# Substitutions in a nanobody against a Phenylobacterium cupin domain-containing protein

Target sequence: MMQDDDRTVGRLVAAQDARWTALEPGVEYVLLKADATGFTTLTRFAAGATGGWHTHPGGEELFVVSGEAKMGGHVLRAGDYVETPPDGRHRVEALAETLLFVRLPQLPIYDVVAAKVQIGDET

Starting nanobody sequence: QVQLQESGGGLVQAGDSLRLSCTTSGSLSSNYIMGWFRQAPGEEREFGASILNEENKYYADSVKGRFTISRDNAKNTVYLQMNSLKAEDTAVYYCAAGPVFLKDRVDGYKYWGQGTQVTVSS

The two are predicted to dock like this:
Amino acid sequence: MMQDDDRTVGRLVAAQDARWTALEPGVEYVLLKADATGFTTLTRFAAGATGGWHTHPGGEELFVVSGEAKMGGHVLRAGDYVETPPDGRHRVEALAETLLFVRLPQLPIYDVVAAKVQIGDET
Amino acid sequence: QVQLQESGGGLVQAGDSLRLSCTTSGSLSSNYIMGWFRQAPGEEREFGASILNEENKYYADSVKGRFTISRDNAKNTVYLQMNSLKAEDTAVYYCAAGPVFLKDRVDGYKYWGQGTQVTVSS
């Protein structure tokens, strides 16, 4: 087996080193990249998990790595690619455990639901 | 377990500047955004500013141009530089950390400091 030149890989995020962060019940993400050009993530949904309603300033691209989910009346499956327009309000509803690769130029804007959170009442 | 500790609050005159600091116990994952929120007596806690990195900073309209957020990862510290302070800036200021996608929402932040009082006299 030939060893690759170090110049072949600019930056590696190894799967075993991924640190998942809870976003919502049953929804977690890894921030793979964040810079002036935007954000790249892996996002995983437990089966039956539903993400919150949101919009994507600048749009969104997502690719279904594995699983099955609903979005805007469409059923998405592994291998599917979705491009979301900037003004589109949507959410993902996982029918099975689902892993998404996501690229966005700007962070999403979620519906403002709990702007009134009391100290000590969070979980 | 993550603990946040604010410092730098105090009593100042309108027009003065003040710098708040927030130190974390250990390193937070790069998935987390750090933010400053504030709460005046009898009011709800409101967003002030948040920072993921130098390219990704966010400000409430009420503080844009007057407040600057910055981060020193080597010291596990986030700063809030508050210039041209006004009486309406009087509040307890809270440092918080949470998932980046909920950057300006109070309910998105899971870790909170105990707060530091800032009082601006006219």

The target is a cupin domain-containing protein from Phenylobacterium sp., possibly one domain of it. All structures and binding changes here come from computational prediction rather than measurement. Numbering runs sequentially along each chain and follows no antibody scheme.

The site combines target strand residues, including Thr21, Leu23, Tyr29, Leu31 and Phe39, with loop residues such as Ala36, Leu107 and Tyr110. The binder's CDR1 lies near Thr21, CDR2 reaches Ala34 to Phe39, and CDR3 spans Leu23, Tyr29 and the Leu107 loop.

Each design is compared with the parent sequence, the best so far. Substitutions are always in the binder, and the residues they touch belong to the target.

## N53G/K110N

Asn53 in CDR2 hydrogen-bonds to the backbone of target Ala34, while Lys110 in CDR3 has no stable partner. Built from the starting sequence, this design is predicted to be the weaker binder and is set aside.

Gly53 loses the bond, the pose shifts, and binder Glu55 leaves target Asp35 and Ala36. Asn110 finds the backbone of target Val117 and the side of Ile119, and binder Leu52 reaches Phe39, but these gains apparently fail to offset the loosened CDR2.

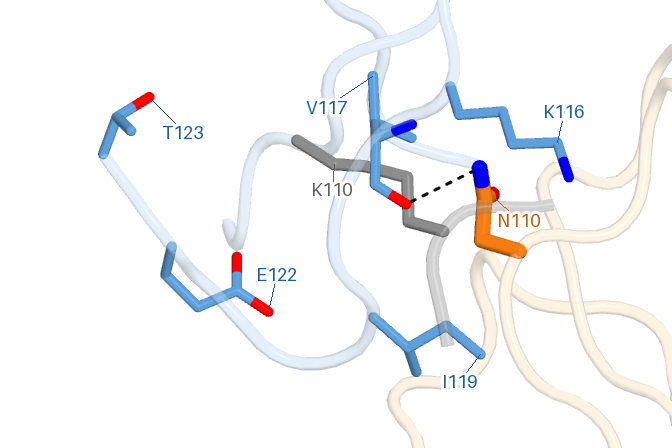
K110N near target Lys116, Val117 and Ile119, with the old side chain gray, the new one orange and target residues blue. Dashes in these pictures mark polar contacts in a single prediction; the text follows the consensus of the predictions, so the two can differ.

## S29G/E55Q

Ser29 in CDR1 grazes target Arg19 and Thr21, and Glu55 in CDR2 rests against Asp35 and Ala36. The computed verdict is neutral, so the parent sequence stays.

Gly29 makes no lasting contact, and binder Asn31 stops packing against target Leu31. The similarly shaped Gln55 keeps both partners, suggesting that a negative charge is unnecessary here.

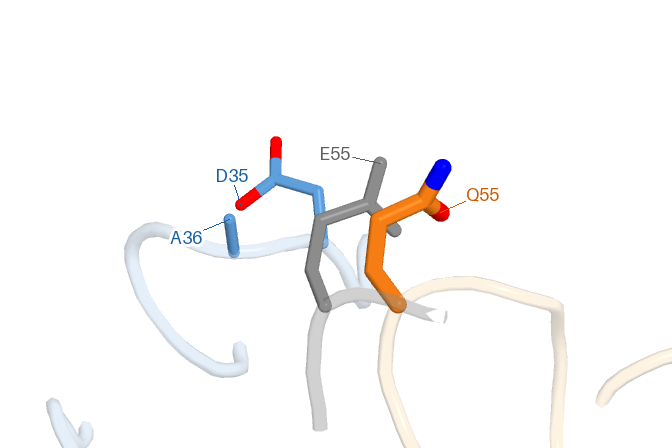
E55Q beside target Asp35 and Ala36.

## N56R/V100A/R105I

Asn56 in CDR2 lies against target Phe39. In CDR3, Val100 touches Tyr29 and Leu107 and bonds to Tyr29 through its backbone, while Arg105 bonds to the Asp111 backbone. In the prediction, this combination seems to hurt binding badly, and it is dropped.

No reliable pose emerges. Alanine offers less hydrophobic surface, isoleucine cannot supply arginine's hydrogen bond, and Arg56 adds bulk. Any of these could be responsible.

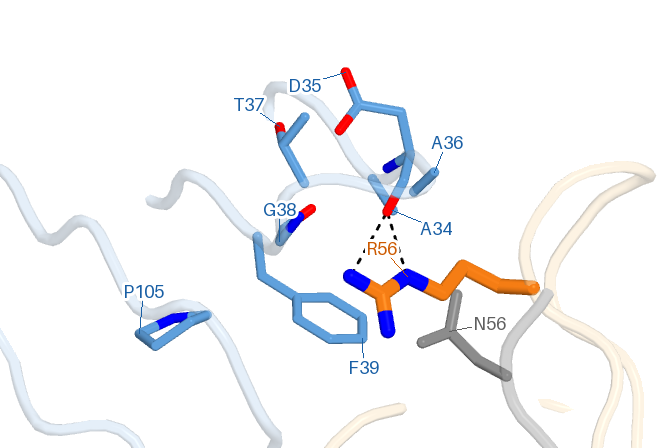
N56R near target Asp35, Ala36 and Phe39.

## N31Y/L52I/D107V

Asn31 in CDR1 hydrogen-bonds to target Thr21 and the backbones of Arg19 and Leu31, and its own backbone bonds to Tyr29. Leu52 in CDR2 touches target Leu31, while Asp107 in CDR3 has no regular partner. Against the parent sequence, the design ranks far lower for predicted binding and is not kept.

Its placement is uncertain. A tyrosine ring probably cannot reproduce the bonds of asparagine's compact amide, though the other substitutions may contribute.

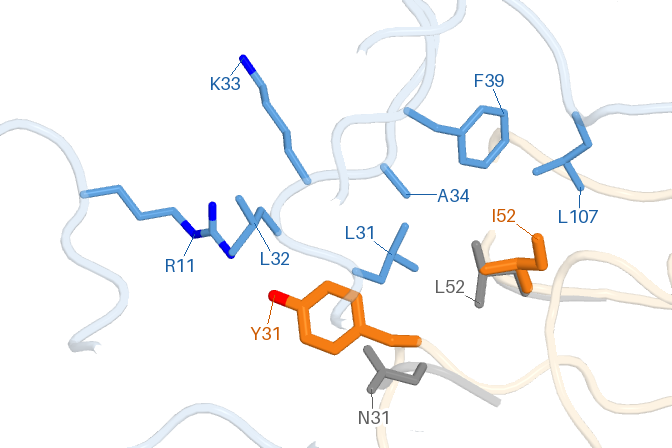
N31Y/L52I laid onto the parent's pose, near target Leu31, Ala34 and Phe39.

## N31K/D107F

Binder Asn31 nestles among target Thr21, Tyr29, Val30 and Leu31 with its network of hydrogen bonds, and binder Asp107 holds no steady contact. The modelled grip is much looser than before, so the parent sequence stands.

The complex has no dependable pose. Asparagine both donates and accepts hydrogen bonds, whereas the longer lysine side chain only donates. Losing Asn31 is the likelier cause, but position 107 also changes in both designs that replace it.

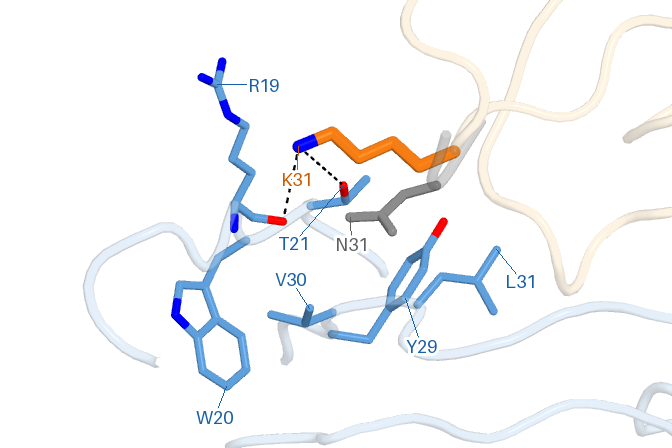
N31K among target Arg19, Thr21, Tyr29 and Leu31.

## K103Y/Y109F/K110D

All three positions are in CDR3. Lys103 leans on target Leu107, while Tyr109 and Lys110 make no persistent contact. This design is predicted to be the stronger binder and becomes the parent sequence.

Tyr103 still meets Leu107, and neither Phe109 nor Asp110 gains a partner, so the contacts do not explain the gain. An aromatic ring may suit leucine better than lysine does, and the loop's lower positive charge could also matter.

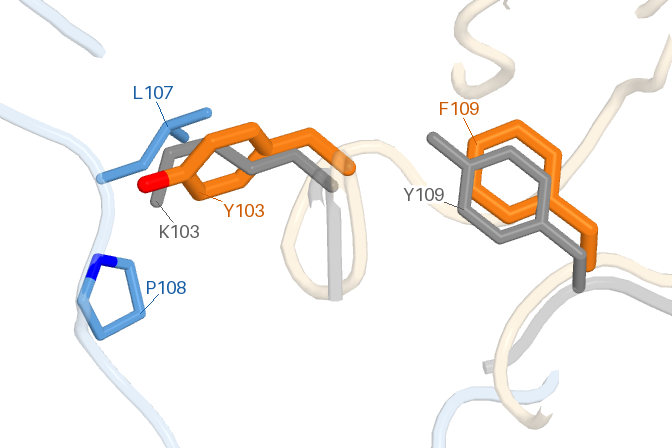
K103Y/Y109F with target Leu107 and Pro108.

## P99T/Y103R/R105S

In CDR3, Pro99 sits against target Leu23 and Tyr29, Tyr103 against Leu107, and Arg105 now against Val112. The predicted verdict is a large loss, and the design is discarded.

No clear binding arrangement is found. Threonine lacks the backbone restraint of proline, which may hold CDR3 in shape. Arg103 also puts charge back beside a hydrophobic residue, and Ser105 has little reach.

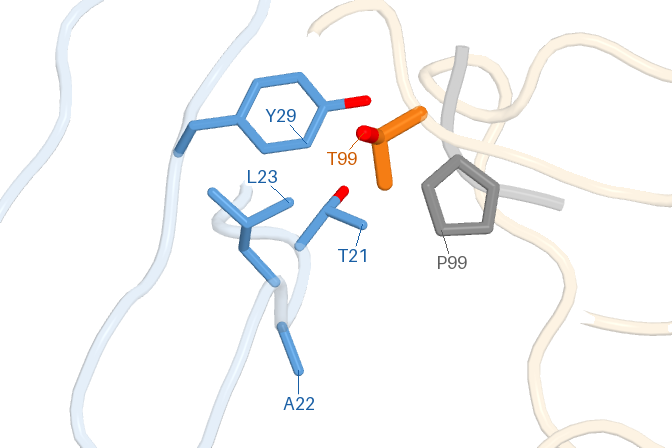
P99T near target Leu23 and Tyr29.

## S30L/Y58R/L102F

Ser30 in CDR1 brushes target Leu31, Tyr58 in CDR2 lies on Leu107, and Leu102 in CDR3 touches Leu23 and Tyr110. Computationally, the trio seems to help binding, and all three substitutions carry forward.

Phe102 keeps both partners and adds target Val113, while Leu30 and Arg58 make only glancing contact. Binder Phe101 gains target Tyr110 but loses Thr41, binder Arg105 reaches Val113, and binder Asp110 forms a salt bridge with Lys116. The larger ring at 102 plausibly settles CDR3 into this hydrophobic patch, although it is not tested alone.

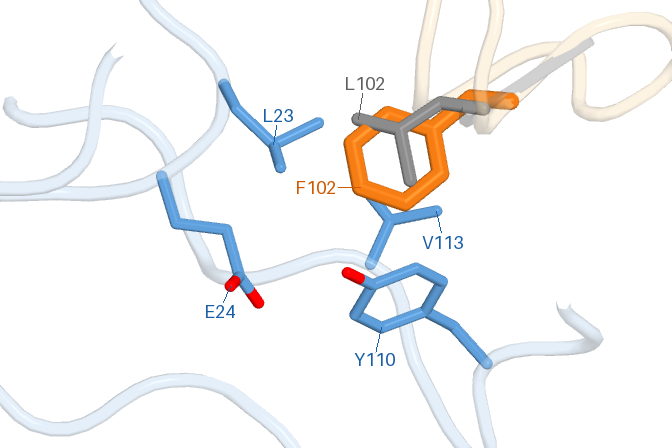
L102F with target Leu23, Tyr110 and Val113.

## S29Y/N56L/P99I

Binder Ser29 skims target Arg19 and Thr21, Asn56 meets Phe39, and Pro99 contacts Leu23 and Tyr29. The design ranks well below the parent sequence for predicted binding and is left behind.

It cannot be placed with confidence. Isoleucine is hydrophobic but lacks proline's ring, which fits a role for loop shape at 99. Bulk at 29 or the lost amide at 56 could also be at fault.

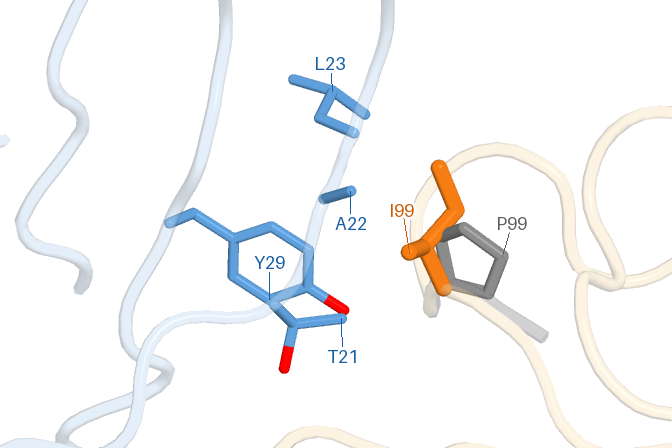
P99I beside target Thr21, Leu23 and Tyr29.

## R58K/P99F/F101Y

Binder Arg58 only grazes target Leu107, and Pro99 rests on Leu23 and Tyr29. Phe101 in CDR3 is surrounded by target Leu23, Tyr29, Leu104, Leu107, Pro108 and Tyr110. The predicted grip is far looser, and the parent sequence is retained.

No trustworthy pose results. Tyr101 would bring a hydroxyl into a largely nonpolar hollow, and Phe99 would put a large ring in proline's small space. Their effects cannot be separated.

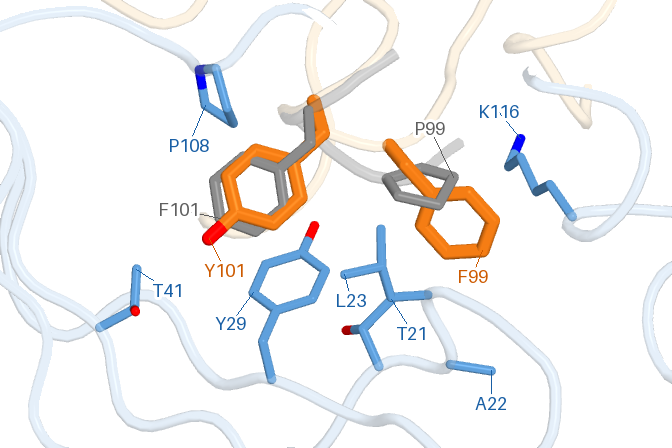
F101Y/P99F near target Leu23, Tyr29, Thr41 and Pro108.

## P99W/R105I/D110W

Binder Pro99 touches target Leu23 and Tyr29. Arg105 bonds to the backbone of target Tyr110 and lies along Val113, and binder Asp110 pairs with Lys116. The design is expected to be a much weaker binder and is not adopted.

Its pose is unresolved. The substitutions remove a backbone restraint, a hydrogen-bond donor and a charge pair together, and hydrophobic bulk seems a poor replacement.

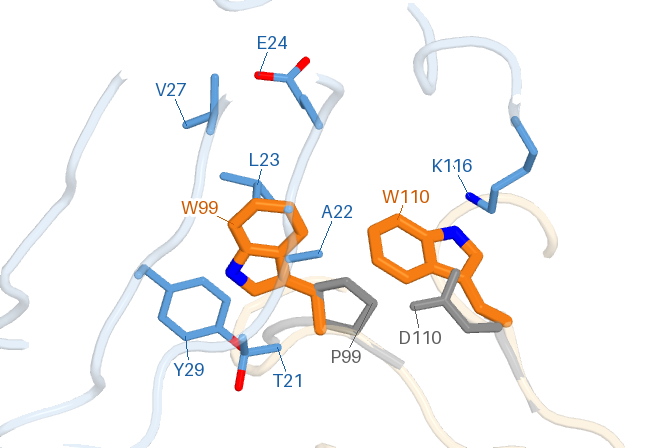
P99W/D110W laid onto the parent's pose, with target Leu23, Tyr29 and Lys116.

## E55K/R105V/D110Q

Binder Glu55 contacts target Asp35 and Ala36, Arg105 holds the Tyr110 backbone and Val113, and Asp110 bridges to Lys116. The computed verdict is a large loss, leaving the parent sequence unchanged.

Lys55 retains only Asp35. Val105 still touches Val113 but makes no hydrogen bond, and Gln110 trades the salt bridge for a faint contact with Ala22. Binder Asp107 moves against Lys116. Losing both polar links from CDR3 is a plausible cause, though the charge reversal at 55 may add to it.

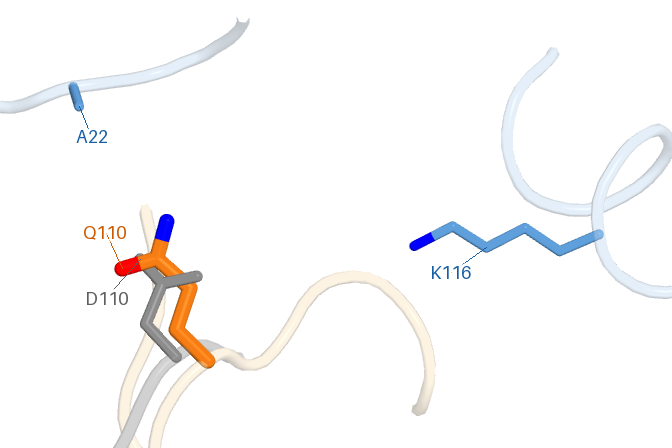
D110Q with target Ala22 and Lys116.

## Y103S/R105A/D110F

Binder Tyr103 covers target Leu107, Arg105 engages the Tyr110 backbone and Val113, and Asp110 pairs with Lys116. In the model, these substitutions seem to hurt binding severely, and none is kept.

No convincing complex forms. Serine and alanine are probably too short to preserve the contacts along this target loop, and phenylalanine cannot form a salt bridge.

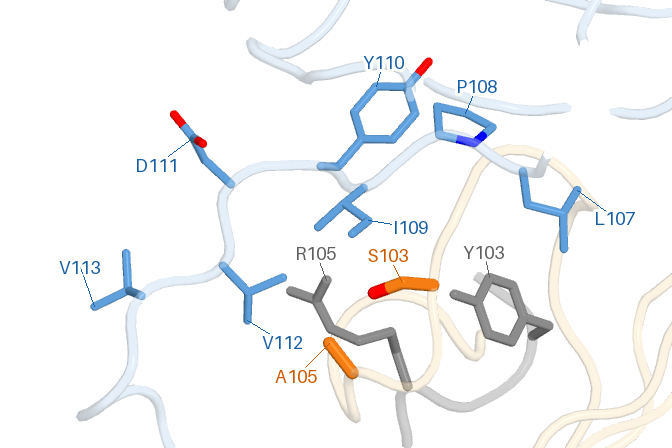
R105A/Y103S along the target stretch from Leu107 to Val113.

## N31I/Y32Q/E55N

In CDR1, Asn31 makes its hydrogen bonds to target Arg19, Thr21, Tyr29 and Leu31, and Tyr32 rests on Thr21. Glu55 meets Asp35 and Ala36. Compared with the parent sequence, the design ranks far lower for predicted binding and goes no further.

The pose is unreliable. Isoleucine is close to asparagine in size but has no polar side-chain atoms. Position 107 is unchanged this time, which strengthens the case for the Asn31 amide, though losing the Tyr32 ring may also cost.

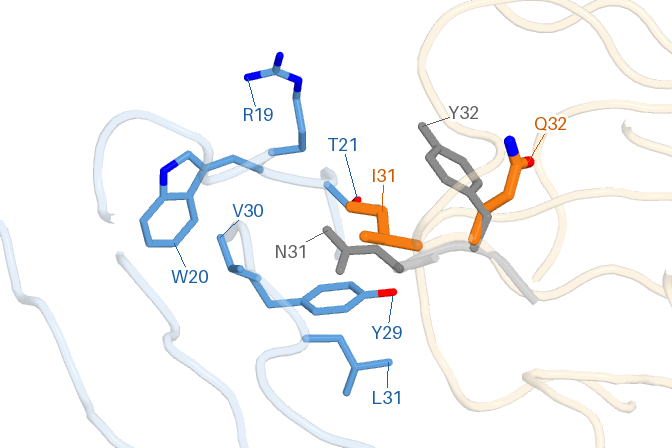
N31I/Y32Q laid onto the parent's pose, near target Arg19, Thr21, Tyr29 and Leu31.

## L30R/R58Y

Binder Leu30 just reaches target Leu31, and Arg58 has only slight contact with Leu107. The predicted grip is tighter than before, and this design becomes the parent sequence.

Arg30 remains peripheral, while the restored Tyr58 sits properly against Leu107. Binder Asn56 gains a hydrogen bond to the target Asp35 backbone, and Phe101 recovers Thr41. The ring at 58 is the likelier contributor, which would mean that Y58R was earlier carried by its companions.

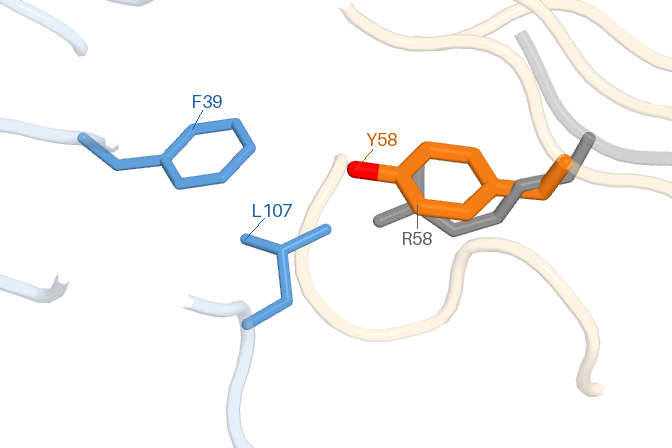
R58Y beside target Phe39 and Leu107.

## Y58D/V100I

Binder Tyr58 rests on target Leu107. Val100 touches Leu107 and Tyr29 and makes a backbone bond to the latter. Built from the new parent sequence, the design is predicted to be the weaker binder and is set aside.

Asp58 has no lasting contact, while Ile100 keeps its partners and adds target Leu31. Binder Leu52 gains Phe39 and Arg105 bonds to the Asp111 backbone, but Phe101 loses Thr41 and Leu104. A short acid likely suits Leu107 poorly, and the larger Ile100 may nudge its neighbor.

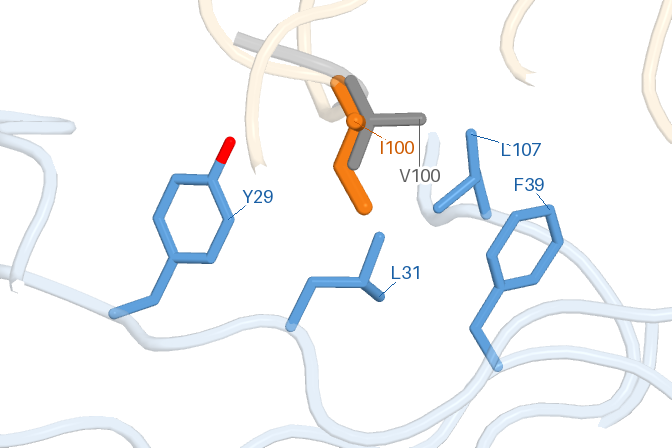
V100I among target Tyr29, Leu31, Phe39 and Leu107.

## Y58H/D107L

Binder Tyr58 contacts target Leu107, and binder Asp107 now lies against Val113. The predicted verdict is a loss, so the parent sequence remains.

His58 barely reaches target Leu107, while the binder's new Leu107 simply keeps Val113. Binder Pro99 regains Leu23, but Asn56 loses its bond to Asp35 and Phe101 loses Leu104. The smaller, more polar histidine ring seems an incomplete stand-in for tyrosine.

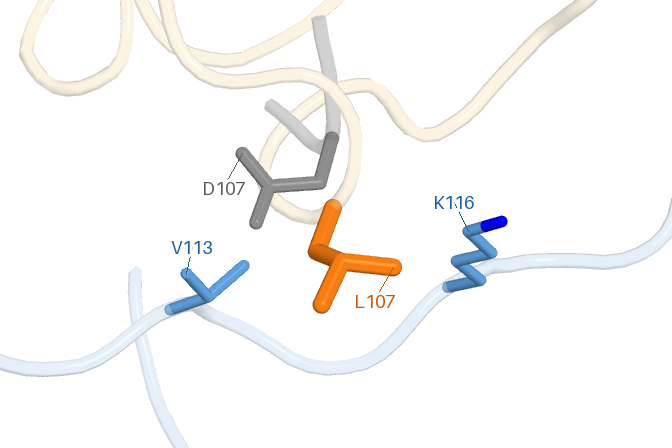
D107L near target Val113 and Lys116.

## F102R/D107A

Binder Phe102 lies among target Leu23, Tyr110 and Val113, and Asp107 also touches Val113. By prediction, the pair seems to hurt binding greatly, and it is not kept.

Arg102 forms a salt bridge with target Glu24 but gives up the hydrophobic patch. Ala107 and binder Arg105 both lose Val113, Asn56 loses its Asp35 bond, and Phe101 loses Leu104, although Pro99 regains Leu23. The new charge pair apparently cannot repay so much lost packing.

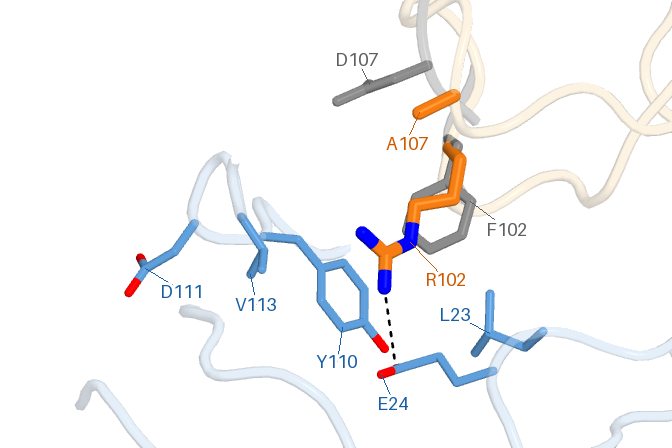
F102R/D107A with target Leu23, Glu24, Tyr110 and Val113.

## The overall best design

The best design comes from the L30R/R58Y step and differs from the start by S30R/L102F/K103Y/Y109F/K110D. Its predicted binding is far better than the starting nanobody's, and its interface is modelled with confidence.

Final sequence: QVQLQESGGGLVQAGDSLRLSCTTSGSLSRNYIMGWFRQAPGEEREFGASILNEENKYYADSVKGRFTISRDNAKNTVYLQMNSLKAEDTAVYYCAAGPVFFYDRVDGFDYWGQGTQVTVSS

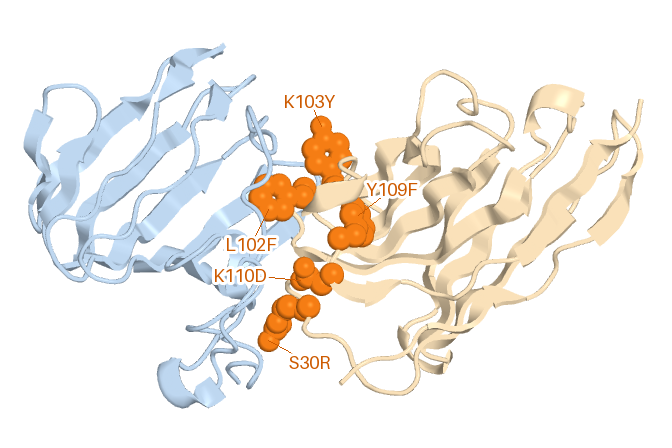
The final complex, with the target pale blue, the binder pale orange and the side chains that differ from the start as orange spheres.

## What the predictions favor

The predictions favor a hydrophobic CDR3 core framed by well-placed polar contacts. Because substitutions come in groups, each preference is an inference.

In the core, binder Pro99 and Val100 sit on target Tyr29, Phe101 fills the hollow around Leu23, Leu104 and Pro108, and Phe102 covers Leu23, Tyr110 and Val113. Tyrosines at binder positions 58 and 103 suit target Leu107.

Around it, binder Asn31 supplies a compact amide to target Thr21 and the nearby backbone, and Asn53 and Asn56 bond to the backbone at Ala34 and Asp35. Arg105 provides a long donor to the target Tyr110 backbone, and Asp110 an acid for Lys116. Binder position 30 appears tolerant, and position 55 accepts glutamine.

The main changes to avoid are replacements of binder Asn31, Pro99 or Arg105, since every design containing one is predicted to bind far worse. The predictions also disfavor short or charged side chains against target Leu107, and giving up the hydrophobic contacts at binder position 102 for a salt bridge.